Fitting a Nanobody to a YCII-Related Domain

A surface that mixes acidic side chains with small hydrophobic ones poses a double problem: a binder must cover the nonpolar patches without leaving nearby carboxylates stripped of water and short of partners. The site considered here, on a YCII-related domain-containing protein from an Actinomycetes bacterium, spreads such a mixture across helices, strands and loops. The binder is a nanobody of 123 residues.

The target sequence is: MTVTEPCYVAECTYAKDAAAKRAPFREAHLARVGMLSDEGALLLAGAFDDMSASLLVFAVESKEAVAAIIETDVYWKNKVWTSYKIRRLNRVVLEDR

The starting nanobody is: QVQLVESGGGLVQAGGSLRLSCAASGRTFRIIAVGWFRQAPGKERESVAAIFTRGGTTHYADSVKGRFTISRDNSKNTVYLQMNSLKPEDTAVYYCAAAVRYYYRQGVKYEYWGQGTQVTVSS

Here is the predicted structure of the unmutated complex.
């Protein structure tokens, strides 16, 4: 069965010094990511290996909800992330095998 | 697109046990949480227990903590409510419900509901 579902892809741009800047906040950030994932709000989270940005894929109701989640994150509050952009995506849902 | 069917209700003496089942069908891959709710005559429906499918996190109402256990089978098609040390005040129609979306301010909303199963606890 091939099914698509809407989701939101957020690319959160790291500050140039983000590797150092995020260090004191990373544990709290990852704890929140885990909670959002466990509750079904967050489908995927990661940082590009060049440290240019985080990529977050949300299964929430709106771009406004995504923006609110980003802007309450410790990375946003502490300028680890300096900007973000959000796009809606119709993701392919792959069946469990 | 999700259908839920409860079973396992019945009449039991106080102090006894029952196991409720909630069988899900349809687009079950959409389910992010399953909750058990109950409604006694003349009272509002209340949350009893919930389980999240990705992390397996569980939540319980204070009135049932330590007595009730929510669990999910390996196939992820059935959720159980094990009810131990039952009291007359647990008498209610028990409903299972499924959430398929997280809402930022509200958390999950239970949009798919079963028909309910009666649990009666006699003194």
């Amino acid at each position: 069965m091939t099914v698509t579902e809407p989701c939101y892809v957020a690319e959160c741009t790291y500050a140039k010094d983000a590797a150092a800047k995020r260090a004191p906040f990373r544990e709290a950030h990852l704890a929140r990511v885990g909670m959002l994932s466990d509750e079904g709000a967050l489908l995927l989270a990661g940082a590009f290996d060049d440290m240019s940005a985080s990529l977050l894929v949300f299964a929430v109701e709106s771009k406004e909800a995504v923006a609110a989640i980003i802007e309450t994150d410790v990375y946003w509050k502490n300028k680890v992330w300096t900007s973000y952009k959000i796009r809606r995506l119709n993701r392919v849902v792959l069946e469990d095998r | 697109q999700v259908q839920l069917v409860e079973s396992g209700g019945g009449l039991v003496q106080a102090g006894g046990s029952l196991r409720l089942s909630c069988a899900a069908s349809g687009r079950t891959f959409r389910i992010i949480a399953v909750g058990w709710f109950r409604q006694a005559p003349g009272k509002e429906r209340e949350s009893v227990a919930a389980i999240f499918t990705r992390g397996g996190t569980t939540h319980y109402a204070d009135s049932v903590k330590g007595r009730f256990t929510i669990s999910r089978d390996n196939s992820k098609n059935t959720v159980y409510l094990q009810m131990n040390s039952l009291k007359p005040e647990d008498t209610a129609v028990y409903y299972c419900a499924a959430a398929v979306r997280y809402y930022y301010r509200q958390g999950v909303k239970y949009e798919y509901w079963g028909q309910g199963t009666q649990v009666t606890v006699s003194s």

Every structure and outcome here is a computed view of the interface, not a laboratory measurement. Numbering runs sequentially along each chain and follows no antibody scheme. Each trial edits the best design so far and is compared with it.

The first trial, G55S in CDR2, basically leaves predicted binding where it was. The glycine only grazes target Asp38, whereas serine rests against it and hydrogen bonds to its backbone. Elsewhere, binder Arg30 loses its salt bridge to target Glu5, which may cancel the gain. Glycine stays.

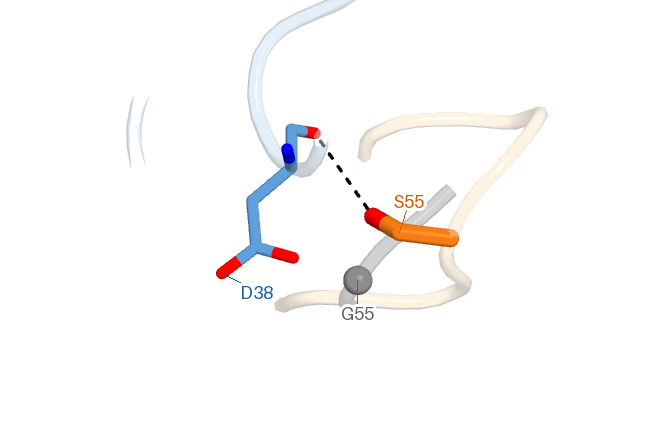
G55S beside target Asp38, with the old residue in gray, the new one in orange and target residues in blue. These views use one predicted model apiece and draw its polar contacts as dashes; the discussion ignores those that don't recur across predictions.

In terms of predicted binding, R27I and F29A in CDR1, with Y103K in CDR3, are a large step backward. Beforehand, binder Phe29 covers target Val3 and Val93, Arg27 skims target Val3, and Tyr103 lies against target Glu61. The variant cannot be placed reliably. Losing two aromatic contact surfaces is a plausible cause, though the edits cannot be separated.

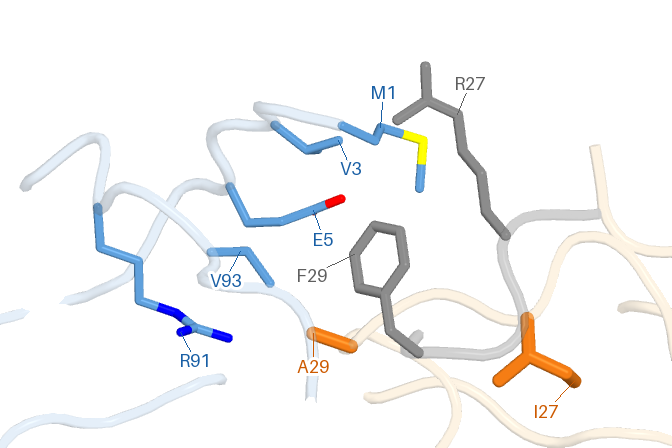
F29A and R27I, overlaid on the earlier design's pose, near target Val3, Glu5 and Val93.

Against the target, the CDR1 variant I32R is predicted to perform worse than the starting design. Isoleucine sits against target Gly40, in a loop, and with arginine the binding position becomes uncertain. Since glycine allows a close approach to the backbone, this spot may have little room for a long, charged side chain.

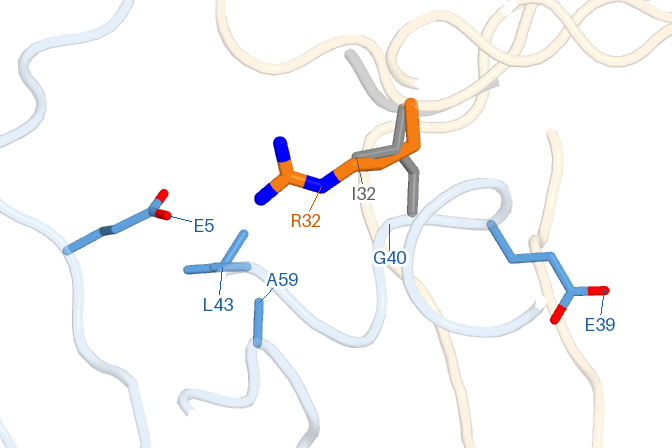
I32R with target Glu39, Gly40 and Leu43.

In the model, the CDR1 edits F29M and R30L appear to boost binding. Methionine keeps the phenylalanine's contacts with target Val3 and Val93 and also reaches Glu95. Leucine gives up the arginine's salt bridge to target Glu5 and joins the packing on both valines. Binder Arg101 now pairs with Glu5, and binder Arg27 settles against Val3. The pair seems to improve hydrophobic coverage while the acid still finds a partner, and both edits are carried forward.

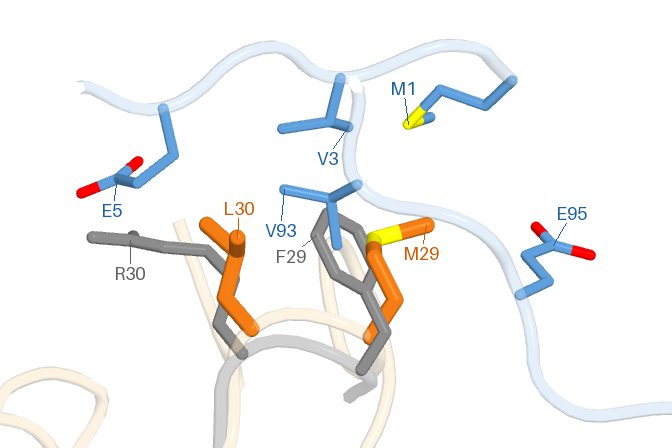
F29M and R30L with target Val3, Glu5, Val93 and Glu95.

Following T57I in CDR2 and Y102V and Y104S in CDR3, the modelled complex shows severely impaired binding. Binder Thr57 has only marginal contact with target Asp38, but Tyr102 covers target Leu36, Glu39 and Ala41. Binder Tyr104 lies along the target helix at Ala65, Ala68 and Ile69, its backbone bonded to Glu61. No dependable arrangement emerges for the variant, perhaps because valine and serine cannot span these surfaces.

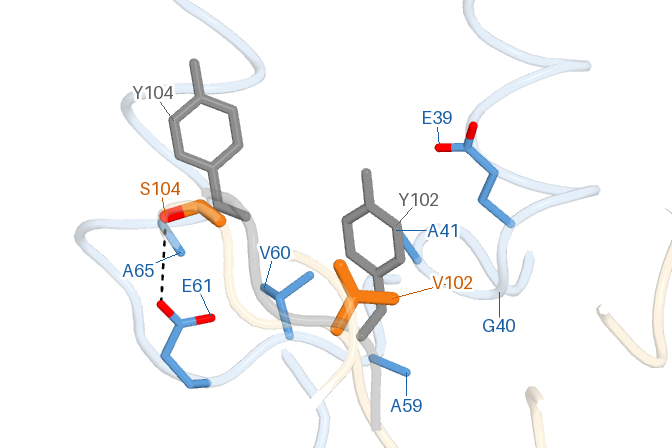
Y102V and Y104S with target Glu39, Ala41, Glu61 and Ala65.

The single edit Y102W pushes predicted binding upward. Tryptophan retains the tyrosine's contacts with target Leu36, Glu39 and Ala41, extends to Val60 and hydrogen bonds to Glu39. Binder Arg101 also gains contact with target Glu61. The indole probably suits this mixed patch because it combines a broad nonpolar face with a hydrogen bond donor. The edit is kept.

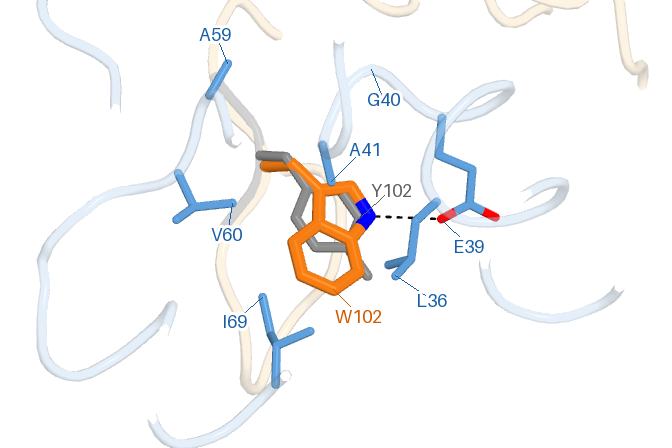
Y102W among target Leu36, Glu39, Ala41 and Val60.

For predicted binding, F52I in CDR2 with R101S in CDR3 is a major setback from the best design so far. Binder Phe52 leans on target Glu39, while Arg101 pairs with target Glu5, bonds to the backbone of Val60 and touches Glu61. The variant's placement is unresolved. Serine lacks arginine's reach and charge, although the lost ring may also matter.

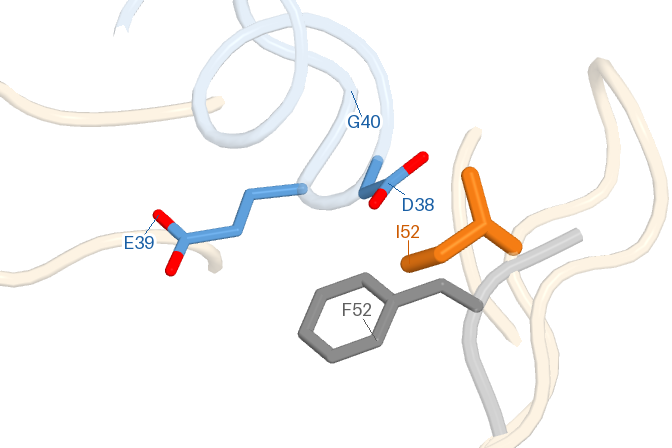
F52I beside target Asp38, Glu39 and Gly40.

The variant carrying M29D, L30R and R101Y is expected to perform far worse against the target. Where binder Met29 contacts target Met1, Val3 and Val93, aspartate hardly reaches Val93. Binder Arg30 recovers the Glu5 salt bridge but loses leucine's packing, and Tyr101 only brushes target Pro6 and Ala59. Pairing with Glu5 apparently cannot make up for uncovered valines and the other lost contacts of Arg101.

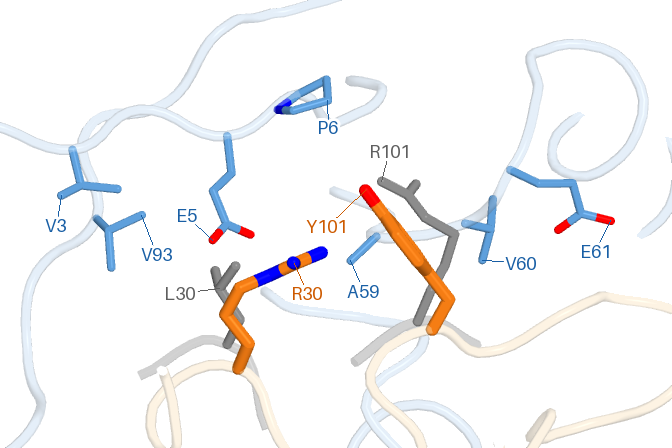
R101Y and L30R with target Val3, Glu5, Pro6 and Ala59.

By this computation, I32L with F52R appears to compromise binding. Leucine sits more fully against target Gly40, and arginine adds a salt bridge to target Glu39 while preserving the phenylalanine's packing there. However, binder Trp102 loses its hydrogen bond to that glutamate. The arginine may be competing for it, though an effect of the leucine cannot be excluded.

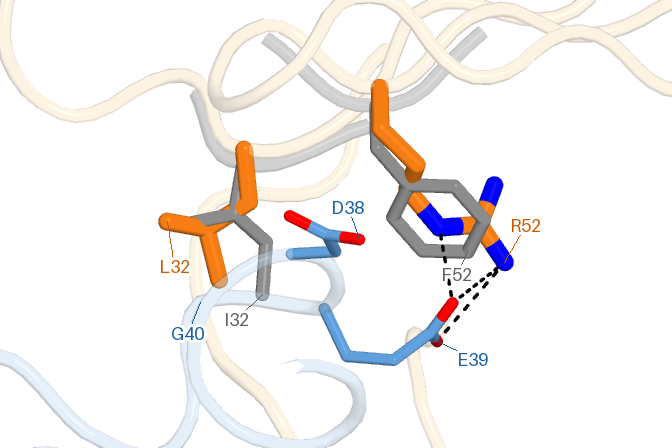
F52R and I32L with target Asp38, Glu39 and Gly40.

After M29Y, R54V and V108R, one edit in each CDR, the complex shows much weaker predicted binding. These replace binder Met29 on the valine patch, Val108 at the fringe of target Glu39, and Arg54, which lies against target Leu43 and bonds to the backbone of Leu42 and Leu43. Valine's side chain cannot supply those bonds, but without a trustworthy structure the cause remains open.

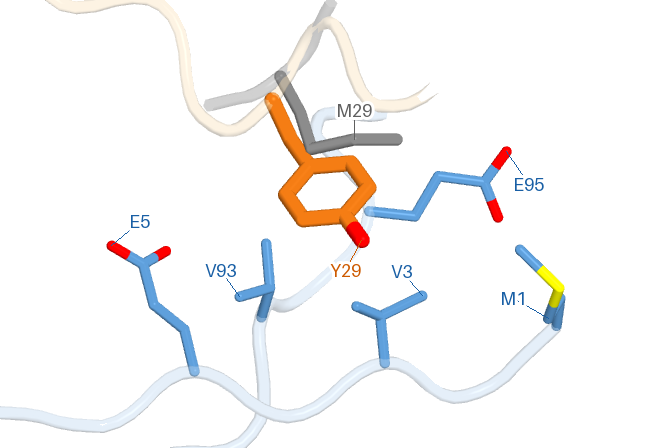
M29Y near target Met1, Val3, Val93 and Glu95.

On its own, R54Y drives predicted binding sharply downward. The variant finds no settled position, and here the loss traces to one residue. Arginine's flexible chain ends in several donors suited to backbone carbonyls, an arrangement that a rigid ring with one hydroxyl probably cannot reproduce at target Leu42 and Leu43.

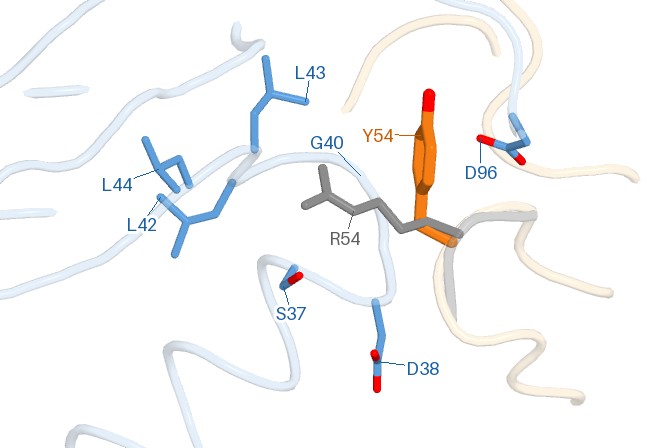
R54Y, overlaid on the earlier design's pose, near target Ser37, Leu42 and Leu43.

In terms of modelled binding, Y103F with Y104N is a large loss. The first edit keeps a ring where tyrosine meets target Glu61, removing only the hydroxyl. The second puts a short amide in place of the ring on target Ala65, Ala68 and Ile69. That seems the harsher change, but neither is tested alone, and the new contacts are uncertain.

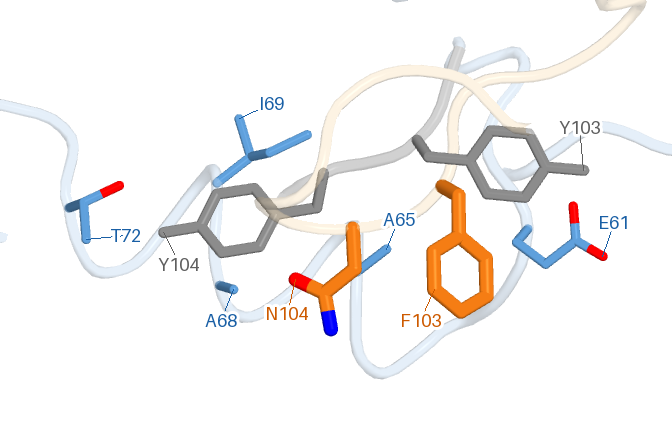
Y104N and Y103F with target Glu61, Ala65, Ala68 and Ile69.

Against the target, the variant with R27M, F52T and R105E is predicted to outperform the best design so far. Threonine trades the phenylalanine's contact with target Glu39 for packing and a hydrogen bond at Asp38. Binder Thr57 and the Gly55 backbone also bond to Asp38, and Trp102 reaches target Ile69. Binder Met27 gives up the salt bridge that Arg27 by now makes with target Glu5, and position 105 has no lasting contact before or after. A smaller, polar residue at 52 may let CDR2 close around the aspartate, but the gain belongs to all three edits, which are retained.

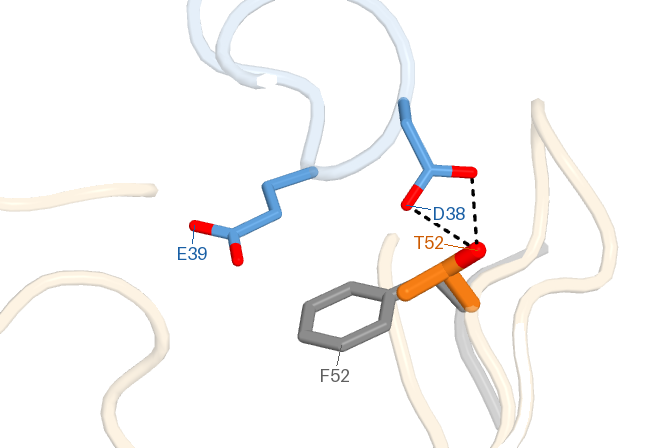
F52T beside target Asp38 and Glu39.

In the prediction, L30M, T57N and R101P together appear to undermine binding badly. They alter binder Leu30 on the target valines, Thr57 at target Asp38 and Arg101 at target Glu5, Val60 and Glu61, and no convincing complex results. Proline removes a positive charge and constrains the CDR3 backbone, making it a likely but unproven contributor.

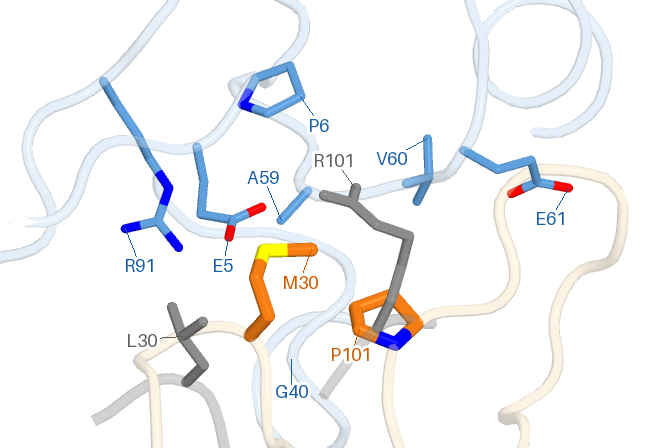
L30M and R101P, overlaid on the earlier design's pose, near target Glu5, Val60 and Glu61.

Following R54Y and G55P, the complex shows greatly reduced predicted binding. Binder Arg54 had bonded to the backbone of target Leu43, and the Gly55 backbone to target Asp38; the variant's geometry is unclear. Proline has no amide hydrogen to donate, but R54Y alone was already very damaging in an earlier design, so any added cost is unknown.

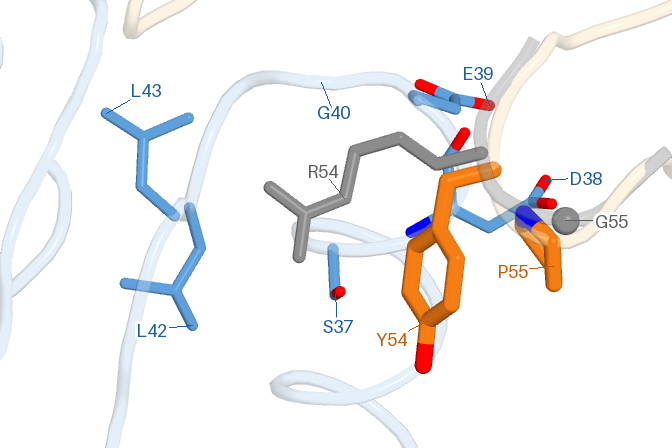
R54Y and G55P, overlaid on the earlier design's pose, near target Asp38, Leu42 and Leu43.

Put simply, W102R sends predicted binding steeply downward. Tryptophan spans target Leu36, Glu39, Ala41, Val60 and Ile69, whereas the arginine variant has no well-defined placement. Although arginine could in principle pair with Glu39, this largely nonpolar patch seems to need a broad ring more than an opposite charge.

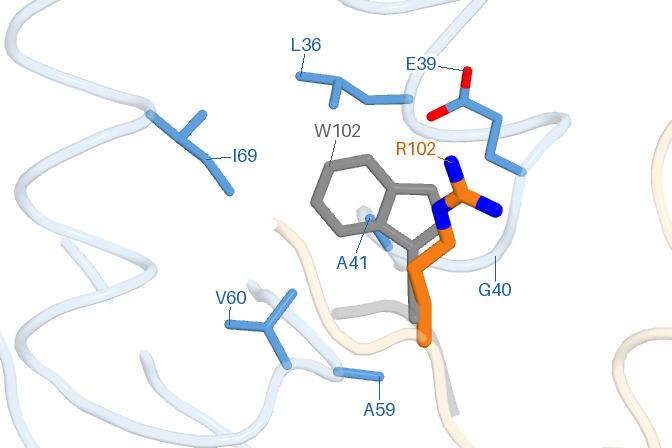
W102R among target Leu36, Glu39, Val60 and Ile69.

For computed binding, L30K, G56R and R101N are a long step backward. Lysine keeps leucine's contact with target Val3 and pairs with Glu5, but loses Val93. Binder Arg56, like the glycine, scarcely meets target Asp38, and Asn101 holds none of the arginine's contacts. Binder Met29 also leaves target Glu95, and binder Arg54 leaves target Leu43, suggesting a disturbance across the interface that the new salt bridge cannot offset.

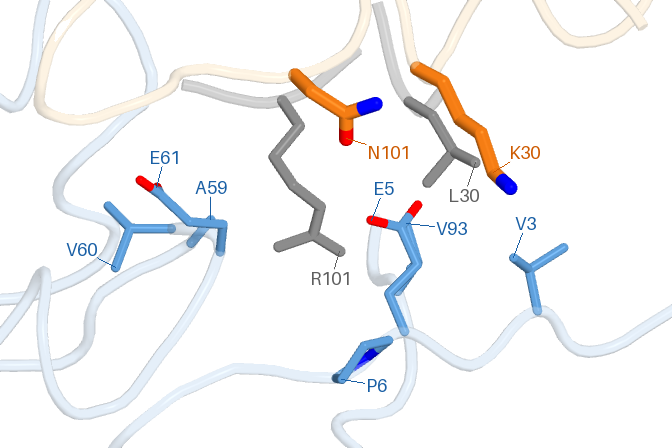
L30K and R101N with target Val3, Glu5, Val60 and Val93.

The best design overall comes from the thirteenth trial and carries R27M, F29M, R30L, F52T, Y102W and R105E. It is predicted to bind far better than the starting nanobody, with moderate confidence in the modelled interface.

Its sequence is: QVQLVESGGGLVQAGGSLRLSCAASGMTMLIIAVGWFRQAPGKERESVAAITTRGGTTHYADSVKGRFTISRDNSKNTVYLQMNSLKPEDTAVYYCAAAVRWYYEQGVKYEYWGQGTQVTVSS

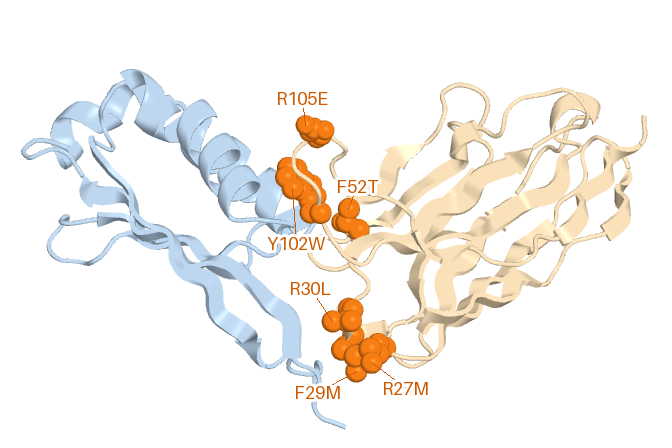
The final complex, with the target in pale blue, the binder in pale orange and side chains that differ from the start as orange spheres.

The predictions favor a binder that gives each part of this site its own chemistry. In CDR1, that means nonpolar residues at 29 and 30 over target Val3 and Val93, and isoleucine at 32 against target Gly40. In CDR2, it means arginine at 54 for the backbone of target Leu43, with threonines at 52 and 57 and the Gly55 backbone bonding to target Asp38. In CDR3, it means arginine at 101 for target Glu5 and Val60, tryptophan at 102 across the patch around target Ala41, and tyrosines at 103 and 104 on target Glu61 and the adjoining helix. Single edits support the choices at 32, 54 and 102, while the others rest on contacts and combined edits.

The predictions disfavor shrinking the CDR3 rings, replacing Arg54 or Arg101, and adding positive charge merely because the site is acidic. New salt bridges appear in several variants with poorer predicted binding, so the favored design partners the target's acids while keeping its nonpolar patches covered.